# A helical minibinder against a bacterial HepT-like protein

Target, a bacterial HepT-like domain-containing protein: MDSGVKRKIEFEITQLDQLLSDAEPLLALCKIKVPDFVELSAAALCLHSFYNGVENILLLIVKQIDAEIPIGDKWHKKLLDRAFEQTNLRTAVFREDFKEKISEYLNFRHFVRHAYSFKLKWTEIEDLVVNMEEIWAVLKEELNLFMKNN

Starting binder, 78 residues: QSAINFDRSFAFRRAGIKIMKLLVRHSRKQGSSSSTIRKIAESAFQLIIRLQAIMMELRREDDDDDDDDDDDDDDDEQ

Predicted complex (target, then binder):
């Protein structure tokens, strides 16, 4: 892998670390009480921002290594699907056993982007919010391994 | 080139989180007449989400990662 591409991925990882650090007091609160509407909205924004950052990293990889970007209505799903595929040019970015869990964050992203009115319920997003920091730790480890092997 | 776009994107995301954290803090202090605060929070959330999506689309279409290399004609939109 080109060292310039690797540095850009490392920068994005640092920015995601900072995002979650900035959100940490809110995330900690959500683990000990049911958030009210304003707190819930902030948590939902954090979920969206988190997946947006992961997706930025995946875009960087497919543009710079695969030299091909997904297009069309379902490009977000196509991009995520590529993260689990090995190609002639690279290993898989993430292990397949994370696909279902990561897809839940994409599904949330689709939900908030397509709803006419925003109607969040804590019970529907609780798992995503409570597990976000752990999921990021796993994905970051996978990204570091990916950069080492490619 | 691309470093400027990355900086602006993350500065905006962090600003969004900070705005929402301020709204949380204000809501707690007031206890709150909460209809106004709830409307502000919902509007801010929706605006930030839409701006993040726009920036992602621009990033997807931007070919700024090829600093020295101009073989960027891999657009599959044929």
């Amino acid at each position: 892998m080109d060292s310039g591409v690797k540095r850009k991925i490392e920068f994005e990882i640092t920015q995601l670390d900072q995002l979650l650090s900035d959100a940490e007091p809110l995330l900690a609160l959500c683990k000990i009480k049911v958030p009210d509407f304003v707190e819930l909205s902030a948590a939902a924004l954090c979920l969206h921002s988190f997946y947006n950052g992961v997706e930025n990293i995946l875009l960087l990889i497919v543009k710079q290594i695969d030299a091909e970007i997904p297009i069309g209505d379902k490009w977000h799903k196509k991009l995520l699907d590529r993260a689990f595929e090995q190609t002639n040019l690279r290993t898989a970015v993430f292990r397949e056993d994370f696909k279902e869990k990561i897809s839940e964050y994409l599904n949330f992203r689709h939900f908030v982007r397509h709803a006419y009115s925003f109607k969040l319920k804590w019970t529907e997003i609780e798992d995503l919010v409570v597990n976000m920091e752990e999921i990021w730790a796993v994905l970051k480890e996978e990204l570091n391994l990916f950069m080492k092997n490619n | 080139q691309s470093a400027i776009n990355f900086d602006r994107s993350f500065a905006f995301r962090r600003a969004g989180i900070k705005i929402m954290k301020l709204l949380v803090r204000h809501s707690r202090k007031q206890g709150s007449s909460s209809s106004t605060i709830r409307k502000i929070a919902e509007s801010a959330f929706q605006l930030i989400i839409r701006l993040q999506a726009i920036m992602m689309e621009l990033r997807r279409e931007d070919d700024d990662d090829d600093d020295d290399d101009d073989d960027d004609d891999d657009d599959d939109e044929q």

The starting binder laid two helices across a largely helical site. The target offered a nonpolar stretch around Val38, Ala42 and Leu45, with a polar region around His48, Asn52 and Arg113 beside it. Every structure and binding effect here was computed, not measured.

Each mutant was compared with the reference, the best design up to that point. Replacements always refer to binder residues.

## The polar region and the rim

With aspartate in place of Ala53, in helix 2, predicted affinity rose. Alanine had only rested against the target's Arg113. Aspartate kept that contact, formed salt bridges with Arg109 and Arg113, and hydrogen-bonded to His48. An acid facing this basic patch probably explained the gain, and the mutant became the reference.

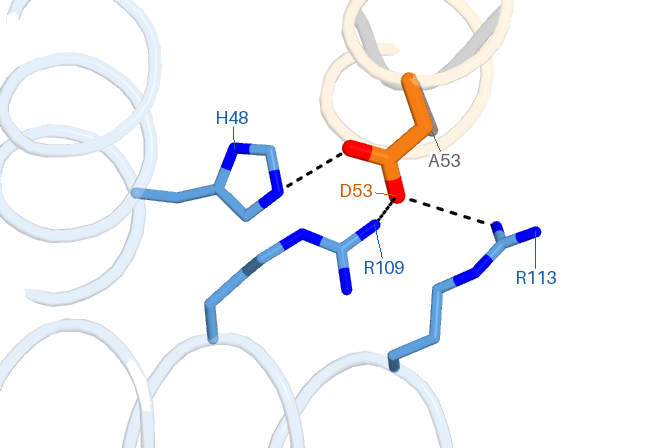
Aspartate in place of Ala53 beside target His48, Arg109 and Arg113, with the old side chain gray, the new one orange and target residues blue. Each close-up shows one of several predicted models, with close polar atoms joined by dashes; some don't hold up in repeat predictions, and the text doesn't count them.

Threonine in place of Gln52, together with arginine in place of Glu57, made the design far less likely to bind, by the model. These helix 2 residues had made hydrogen bonds, Gln52 to the target's His48 and Ser49, and Glu57 to its Trp75. The mutant could not be placed reliably, so neither replacement could be singled out.

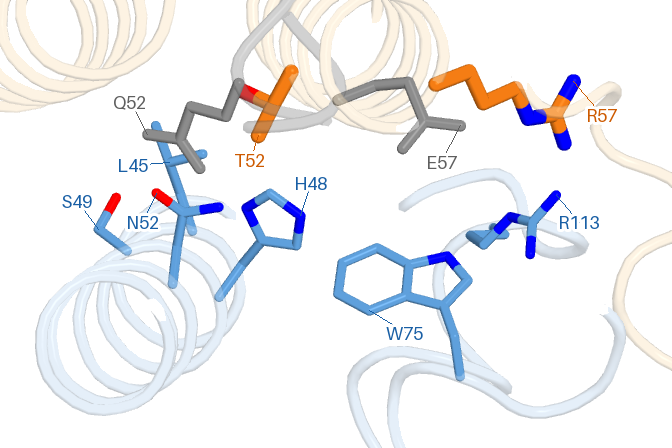
Threonine in place of Gln52 and arginine in place of Glu57, with target His48, Ser49, Asn52 and Trp75.

Predicted affinity fell sharply with lysine in place of Ser27, in helix 1. Serine had just grazed the target's Asp36 and Val38. Lysine lay against Val38 without forming a salt bridge. The contacts did not explain so large a drop.

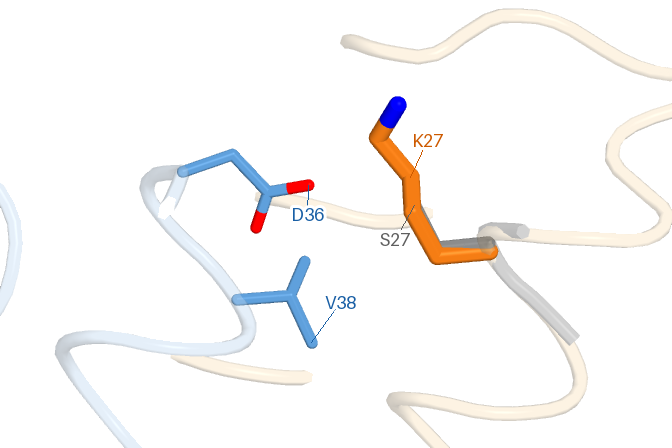
Lysine in place of Ser27, near target Asp36 and Val38.

Threonine in place of Ile48 and serine in place of Gln52 also lowered predicted affinity steeply. Thr48 still met the target's Leu45, though with less nonpolar surface. Ser52 hardly reached His48 and lost glutamine's hydrogen bonds to it and Ser49. Either shortening in helix 2 could have been costly.

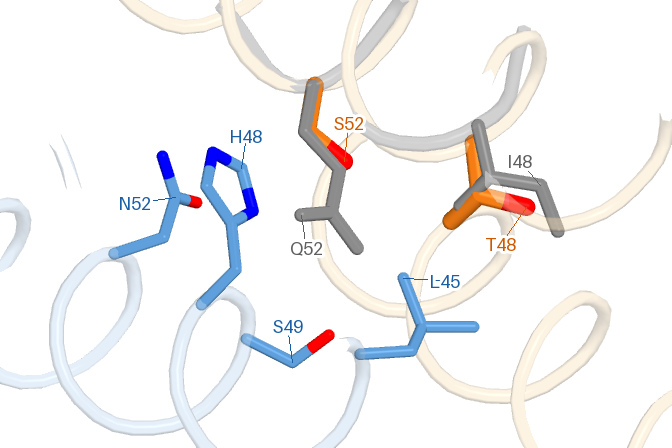
Serine in place of Gln52 and threonine in place of Ile48, with target Leu45, His48, Ser49 and Asn52.

## The nonpolar stretch and its surroundings

A mutant with phenylalanine in place of Ile17 and glutamate in place of Gln52 was more likely to bind, by the model. In helix 1, isoleucine had touched the target's Leu19, Leu45 and Cys46, whereas the larger ring lay against Asp22, Ala23, Leu26 and Ala42. Glu52, similar in length to glutamine, preserved the hydrogen bonds to His48 and Ser49. The ring may have filled its space better, but the effects were not separated. Both were carried forward.

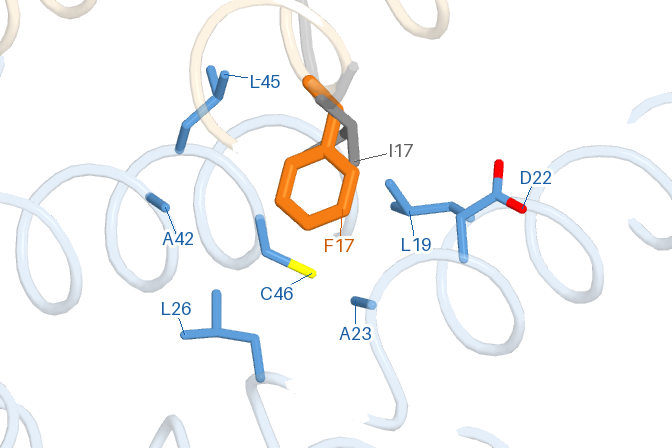
Phenylalanine in place of Ile17, among target Leu19, Asp22, Ala23, Leu26, Ala42, Leu45 and Cys46.

Glutamine in place of Leu23, with asparagine in place of Asp62, brought a large fall in predicted affinity. Leu23 in helix 1 had only brushed the target's Val38, and Asp62 in helix 2 its Lys63. No dependable bound structure emerged, and such faint contacts offered little explanation.

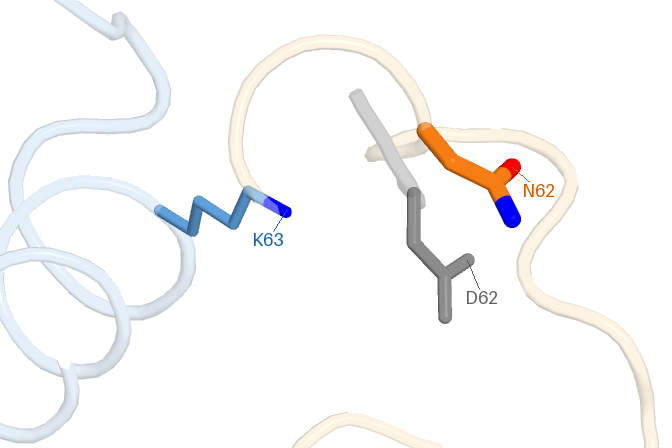
Asparagine in place of Asp62, near target Lys63.

The model made binding far less likely with arginine in place of Phe10 and phenylalanine in place of Met20, both in helix 1. Phe10 had covered the target's Phe11, Glu12 and Gln15, while arginine kept only Phe11. Phe20 met the same target residues as methionine: Ser41, Ala42 and Leu45. Lost coverage, crowding by the new ring, or both may have mattered.

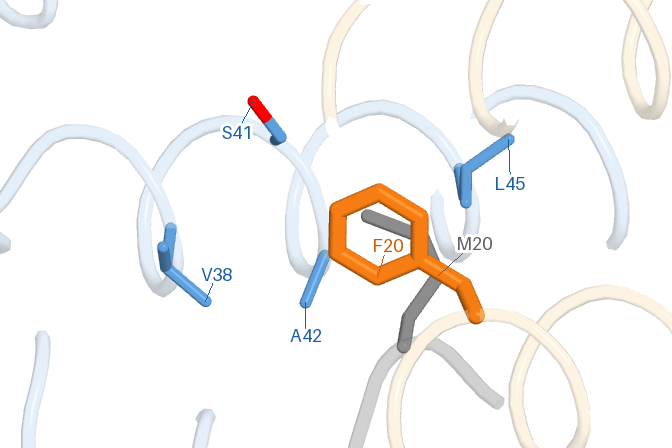
Phenylalanine in place of Met20, with target Val38, Ser41, Ala42 and Leu45.

Leucine in place of Asn5 and valine in place of Ile49 raised predicted affinity. Position 5, in helix 1, had no lasting target contact in either form. In helix 2, valine sat against the target's His48 and Val112, as isoleucine had. The binder's Arg14 gained a hydrogen bond to target Gln15, but the contacts gave no clear cause. This mutant became the reference.

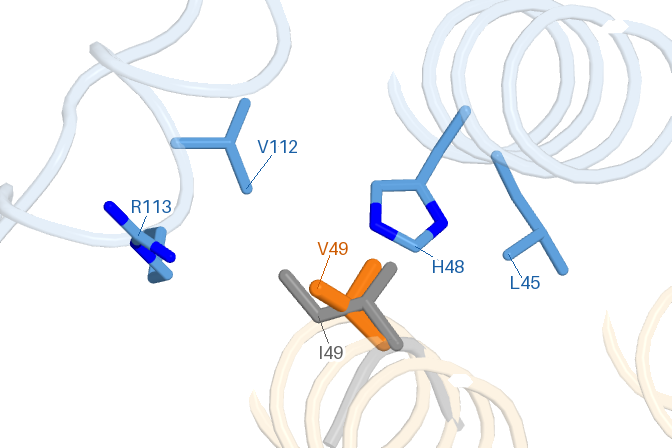
Valine in place of Ile49, with target Leu45, His48, Val112 and Arg113.

## The flanks of the site

With tyrosine in place of Phe10 and aspartate in place of Glu57, predicted affinity held about level. Tyrosine kept the ring's contacts and added a hydrogen bond to the target's Glu12. The shorter Asp57 lost its hydrogen bond to target Trp75. A gain and a loss may have cancelled, or both may have been minor. The reference stayed.

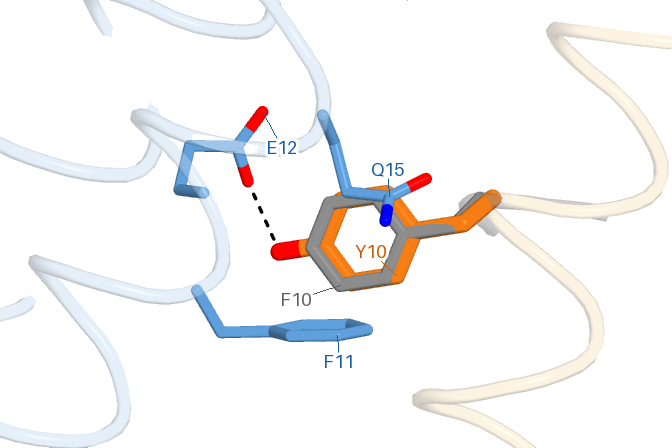
Tyrosine in place of Phe10, beside target Phe11, Glu12 and Gln15.

Glycine in place of Met56 and glutamine in place of Asp67 left the design less likely to bind, by the model. Met56, in helix 2, had nestled among the target's Asn52, Glu55, Asn56 and Trp75. Glycine gave up these contacts and also tends to loosen helices. It was the likelier cause, since loop position 67 made no persistent target contact either way.

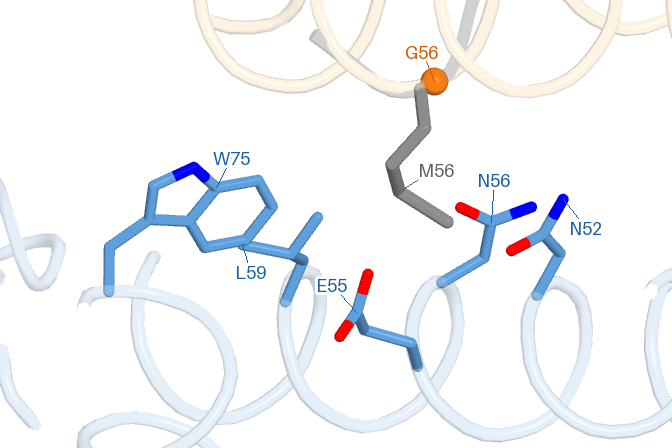
Glycine in place of Met56, with target Asn52, Glu55, Asn56, Leu59 and Trp75.

Glutamine in place of Glu42, in helix 2, left predicted affinity essentially unchanged. Both side chains leaned on the target's Phe37, suggesting that this contact did not need a charge. The replacement was not kept.

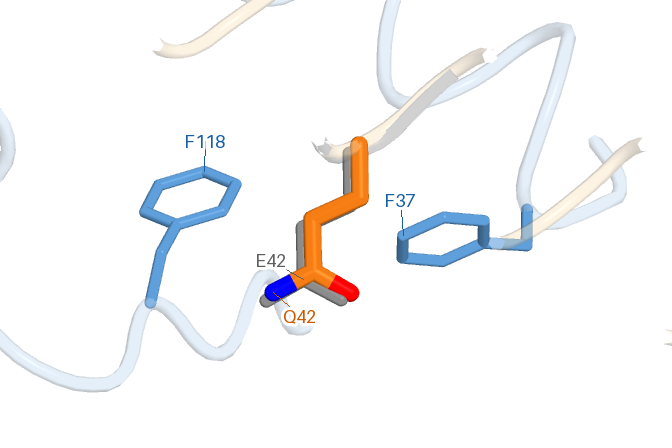
Glutamine in place of Glu42, near target Phe37 and Phe118.

## Core contacts and polar anchors

On its own, phenylalanine in place of Met20 cut predicted affinity sharply. The ring again met the target's Ser41, Ala42 and Leu45, but farther along helix 1, Val24 and Arg28 lost contact with target Glu39, and Ser27 with Val38. A rigid ring probably propped the helix away where flexible methionine had fitted. This could also have accounted for the earlier fall alongside Arg10.

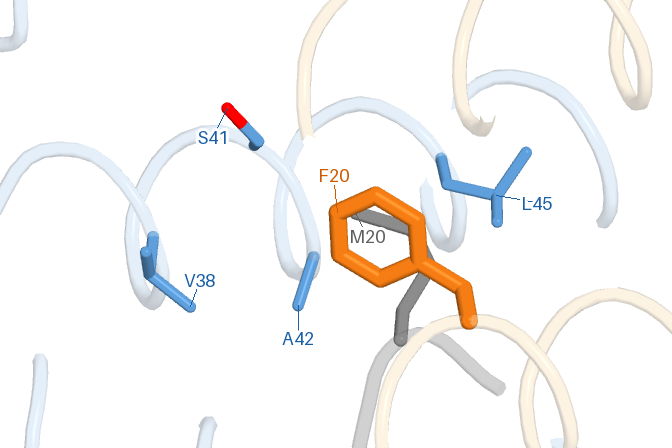
Phenylalanine in place of Met20, beside target Val38, Ser41, Ala42 and Leu45.

Predicted affinity fell with glutamine in place of Arg59, in helix 2. In this reference, arginine formed a salt bridge with the target's Glu12 and lay against its Asn56. Glutamine retained only the backbone hydrogen bond to target Lys63, so the charge and reach of arginine both seemed useful.

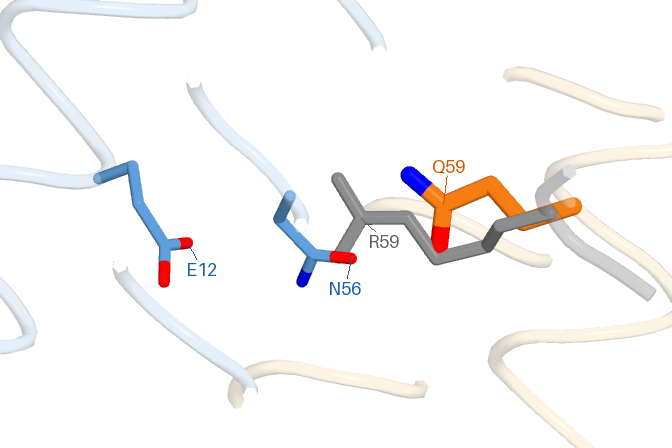
Glutamine in place of Arg59, with target Glu12 and Asn56.

Histidine in place of Phe45, combined with glutamate in place of Asp53, made binding much less likely, by the model. In helix 2, Phe45 had occupied a nonpolar patch formed by the target's Ala44, Leu45 and Val112, and Asp53 had engaged its His48 and Arg109. The mutant's position on the target was uncertain. A polar ring may have suited that patch poorly, or the longer acid may have overshot its partners.

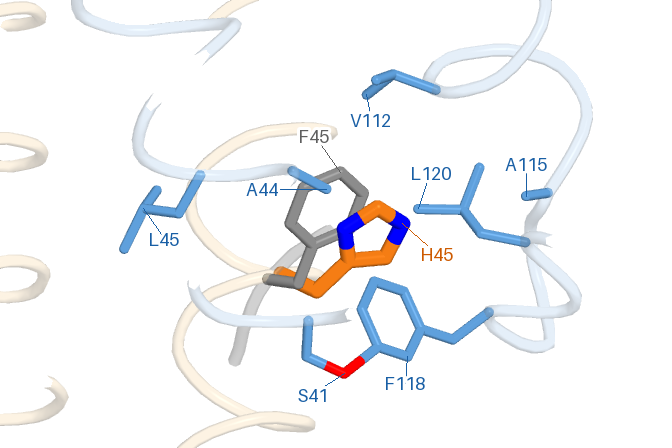
Histidine in place of Phe45, with target Ala44, Leu45, Val112 and Phe118.

A steep drop in predicted affinity followed tryptophan in place of Glu52 and valine in place of Asp67. Tryptophan pressed against the target's His48 without glutamate's hydrogen bonds to it and Ser49, and the binder's Asp53 lost its own bond to His48. Val67 merely skimmed target Lys8. Bulk in the polar region was the more plausible cause.

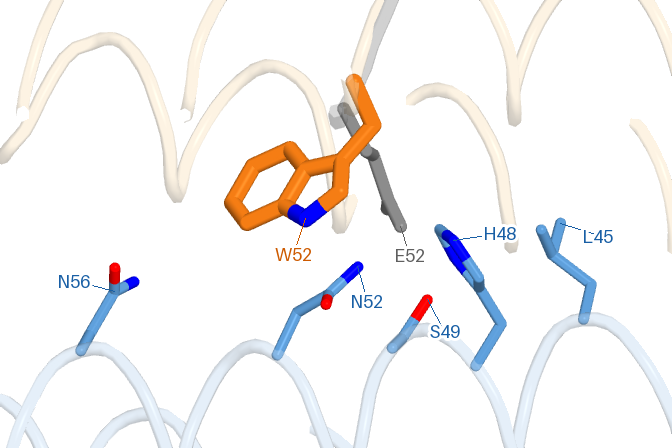
Tryptophan in place of Glu52, among target Leu45, His48, Ser49, Asn52 and Asn56.

With leucine in place of Val24 and leucine in place of Ile48, the design was far less likely to bind, by the model. In helix 1, Leu24 added the target's Ala42 to valine's contacts with Val38 and Glu39, while the binder's Ser27 lost Val38. Leu48 still touched target Leu45. Either change of shape might have upset a close fit.

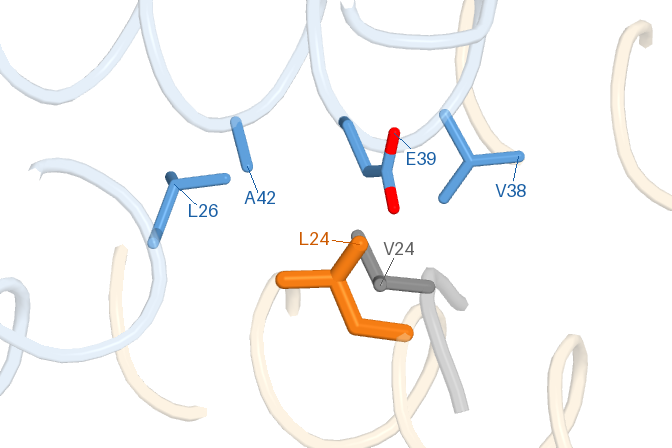
Leucine in place of Val24, with target Leu26, Val38, Glu39 and Ala42.

Methionine in place of Val24 and isoleucine in place of Glu42 likewise lowered predicted affinity greatly. Methionine reached farther, to the target's Leu26 and Ala42, and Ser27 again came off Val38. Ile42 kept the contact with target Phe37. The two mutants suggested limited room at position 24, although neither isolated it.

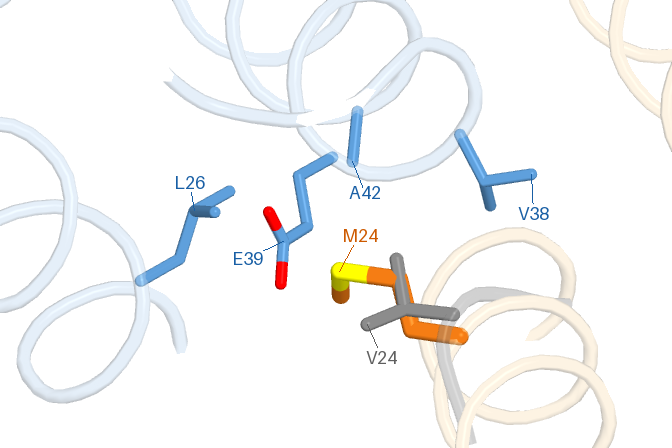
Methionine in place of Val24, with target Leu26, Val38, Glu39 and Ala42.

## Near the target's aromatic residues

Predicted affinity rose with arginine in place of Phe6 and histidine in place of Met56. In helix 1, Arg6 gave up the ring's packing on the target's Lys8 and Phe11 and brought a like charge near Lys8. His56 kept all of methionine's contacts and added hydrogen bonds to target Glu55 and Asn56. That made histidine the likelier contributor, though it was not tested alone. Both entered the reference.

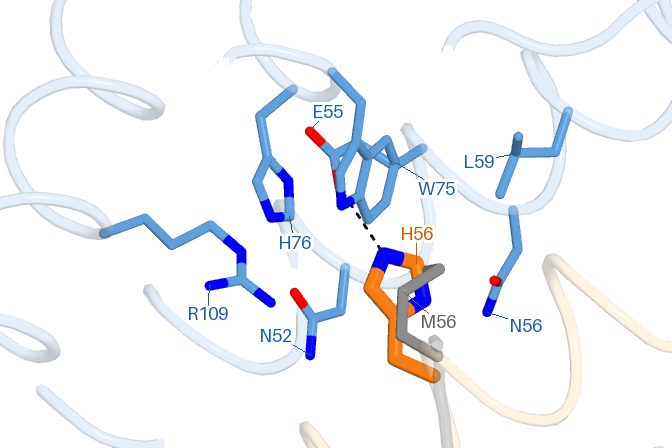
Histidine in place of Met56, among target Asn52, Glu55, Asn56 and Trp75.

Methionine in place of Glu42 and tyrosine in place of Gln46 left the design about as likely to bind, by the model. Met42 kept the target's Phe37 but lost Phe118, while Tyr46 rested on Phe118 as glutamine had. This edge of helix 2 appeared tolerant, and the reference stayed.

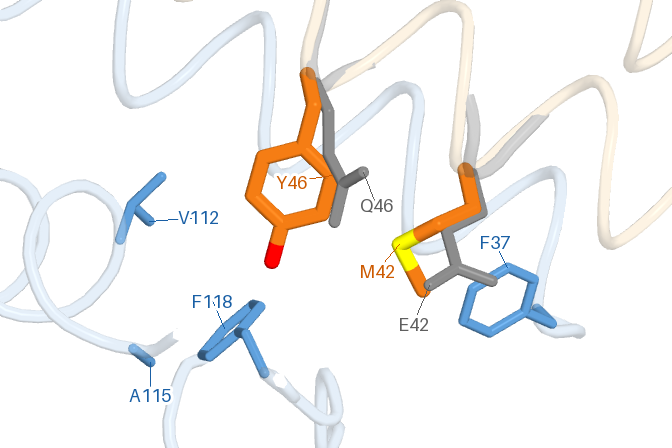
Methionine in place of Glu42 and tyrosine in place of Gln46, with target Phe37, Val112, Ala115 and Phe118.

## What the predictions favored

The best design carried Leu5, Arg6, Phe17, Val49, Glu52, Asp53 and His56. Its predicted affinity was far above that of the start, and its interface was modelled with confidence.

Final binder: QSAILRDRSFAFRRAGFKIMKLLVRHSRKQGSSSSTIRKIAESAFQLIVRLEDIMHELRREDDDDDDDDDDDDDDDEQ

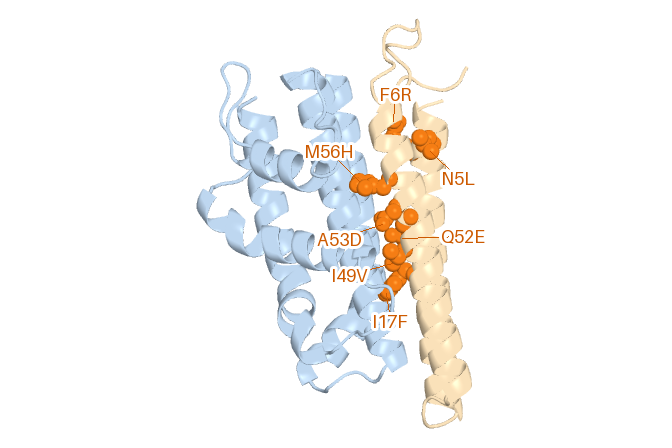
The final complex, with the target pale blue, the binder pale orange and side chains that differ from the start as orange spheres.

Over the target's nonpolar stretch, the predictions favored closely fitted side chains: rings at binder positions 17 and 45, flexible Met20, compact Val24 and Val49, and Ile48 against target Leu45. In the polar region, they favored aspartate at 53 facing target Arg109 and Arg113, glutamate or glutamine at 52 reaching Ser49, histidine at 56 bonding to Glu55 and Asn56, and arginine at 59 facing Glu12. Positions 42 and 46 seemed permissive, as did the choice of phenylalanine or tyrosine at 10.

The clearest replacements to avoid, each tested alone, were phenylalanine at 20, lysine at 27 and glutamine at 59. Evidence from paired replacements also argued against larger residues at 24, short or bulky ones at 52, histidine at 45 and glycine at 56.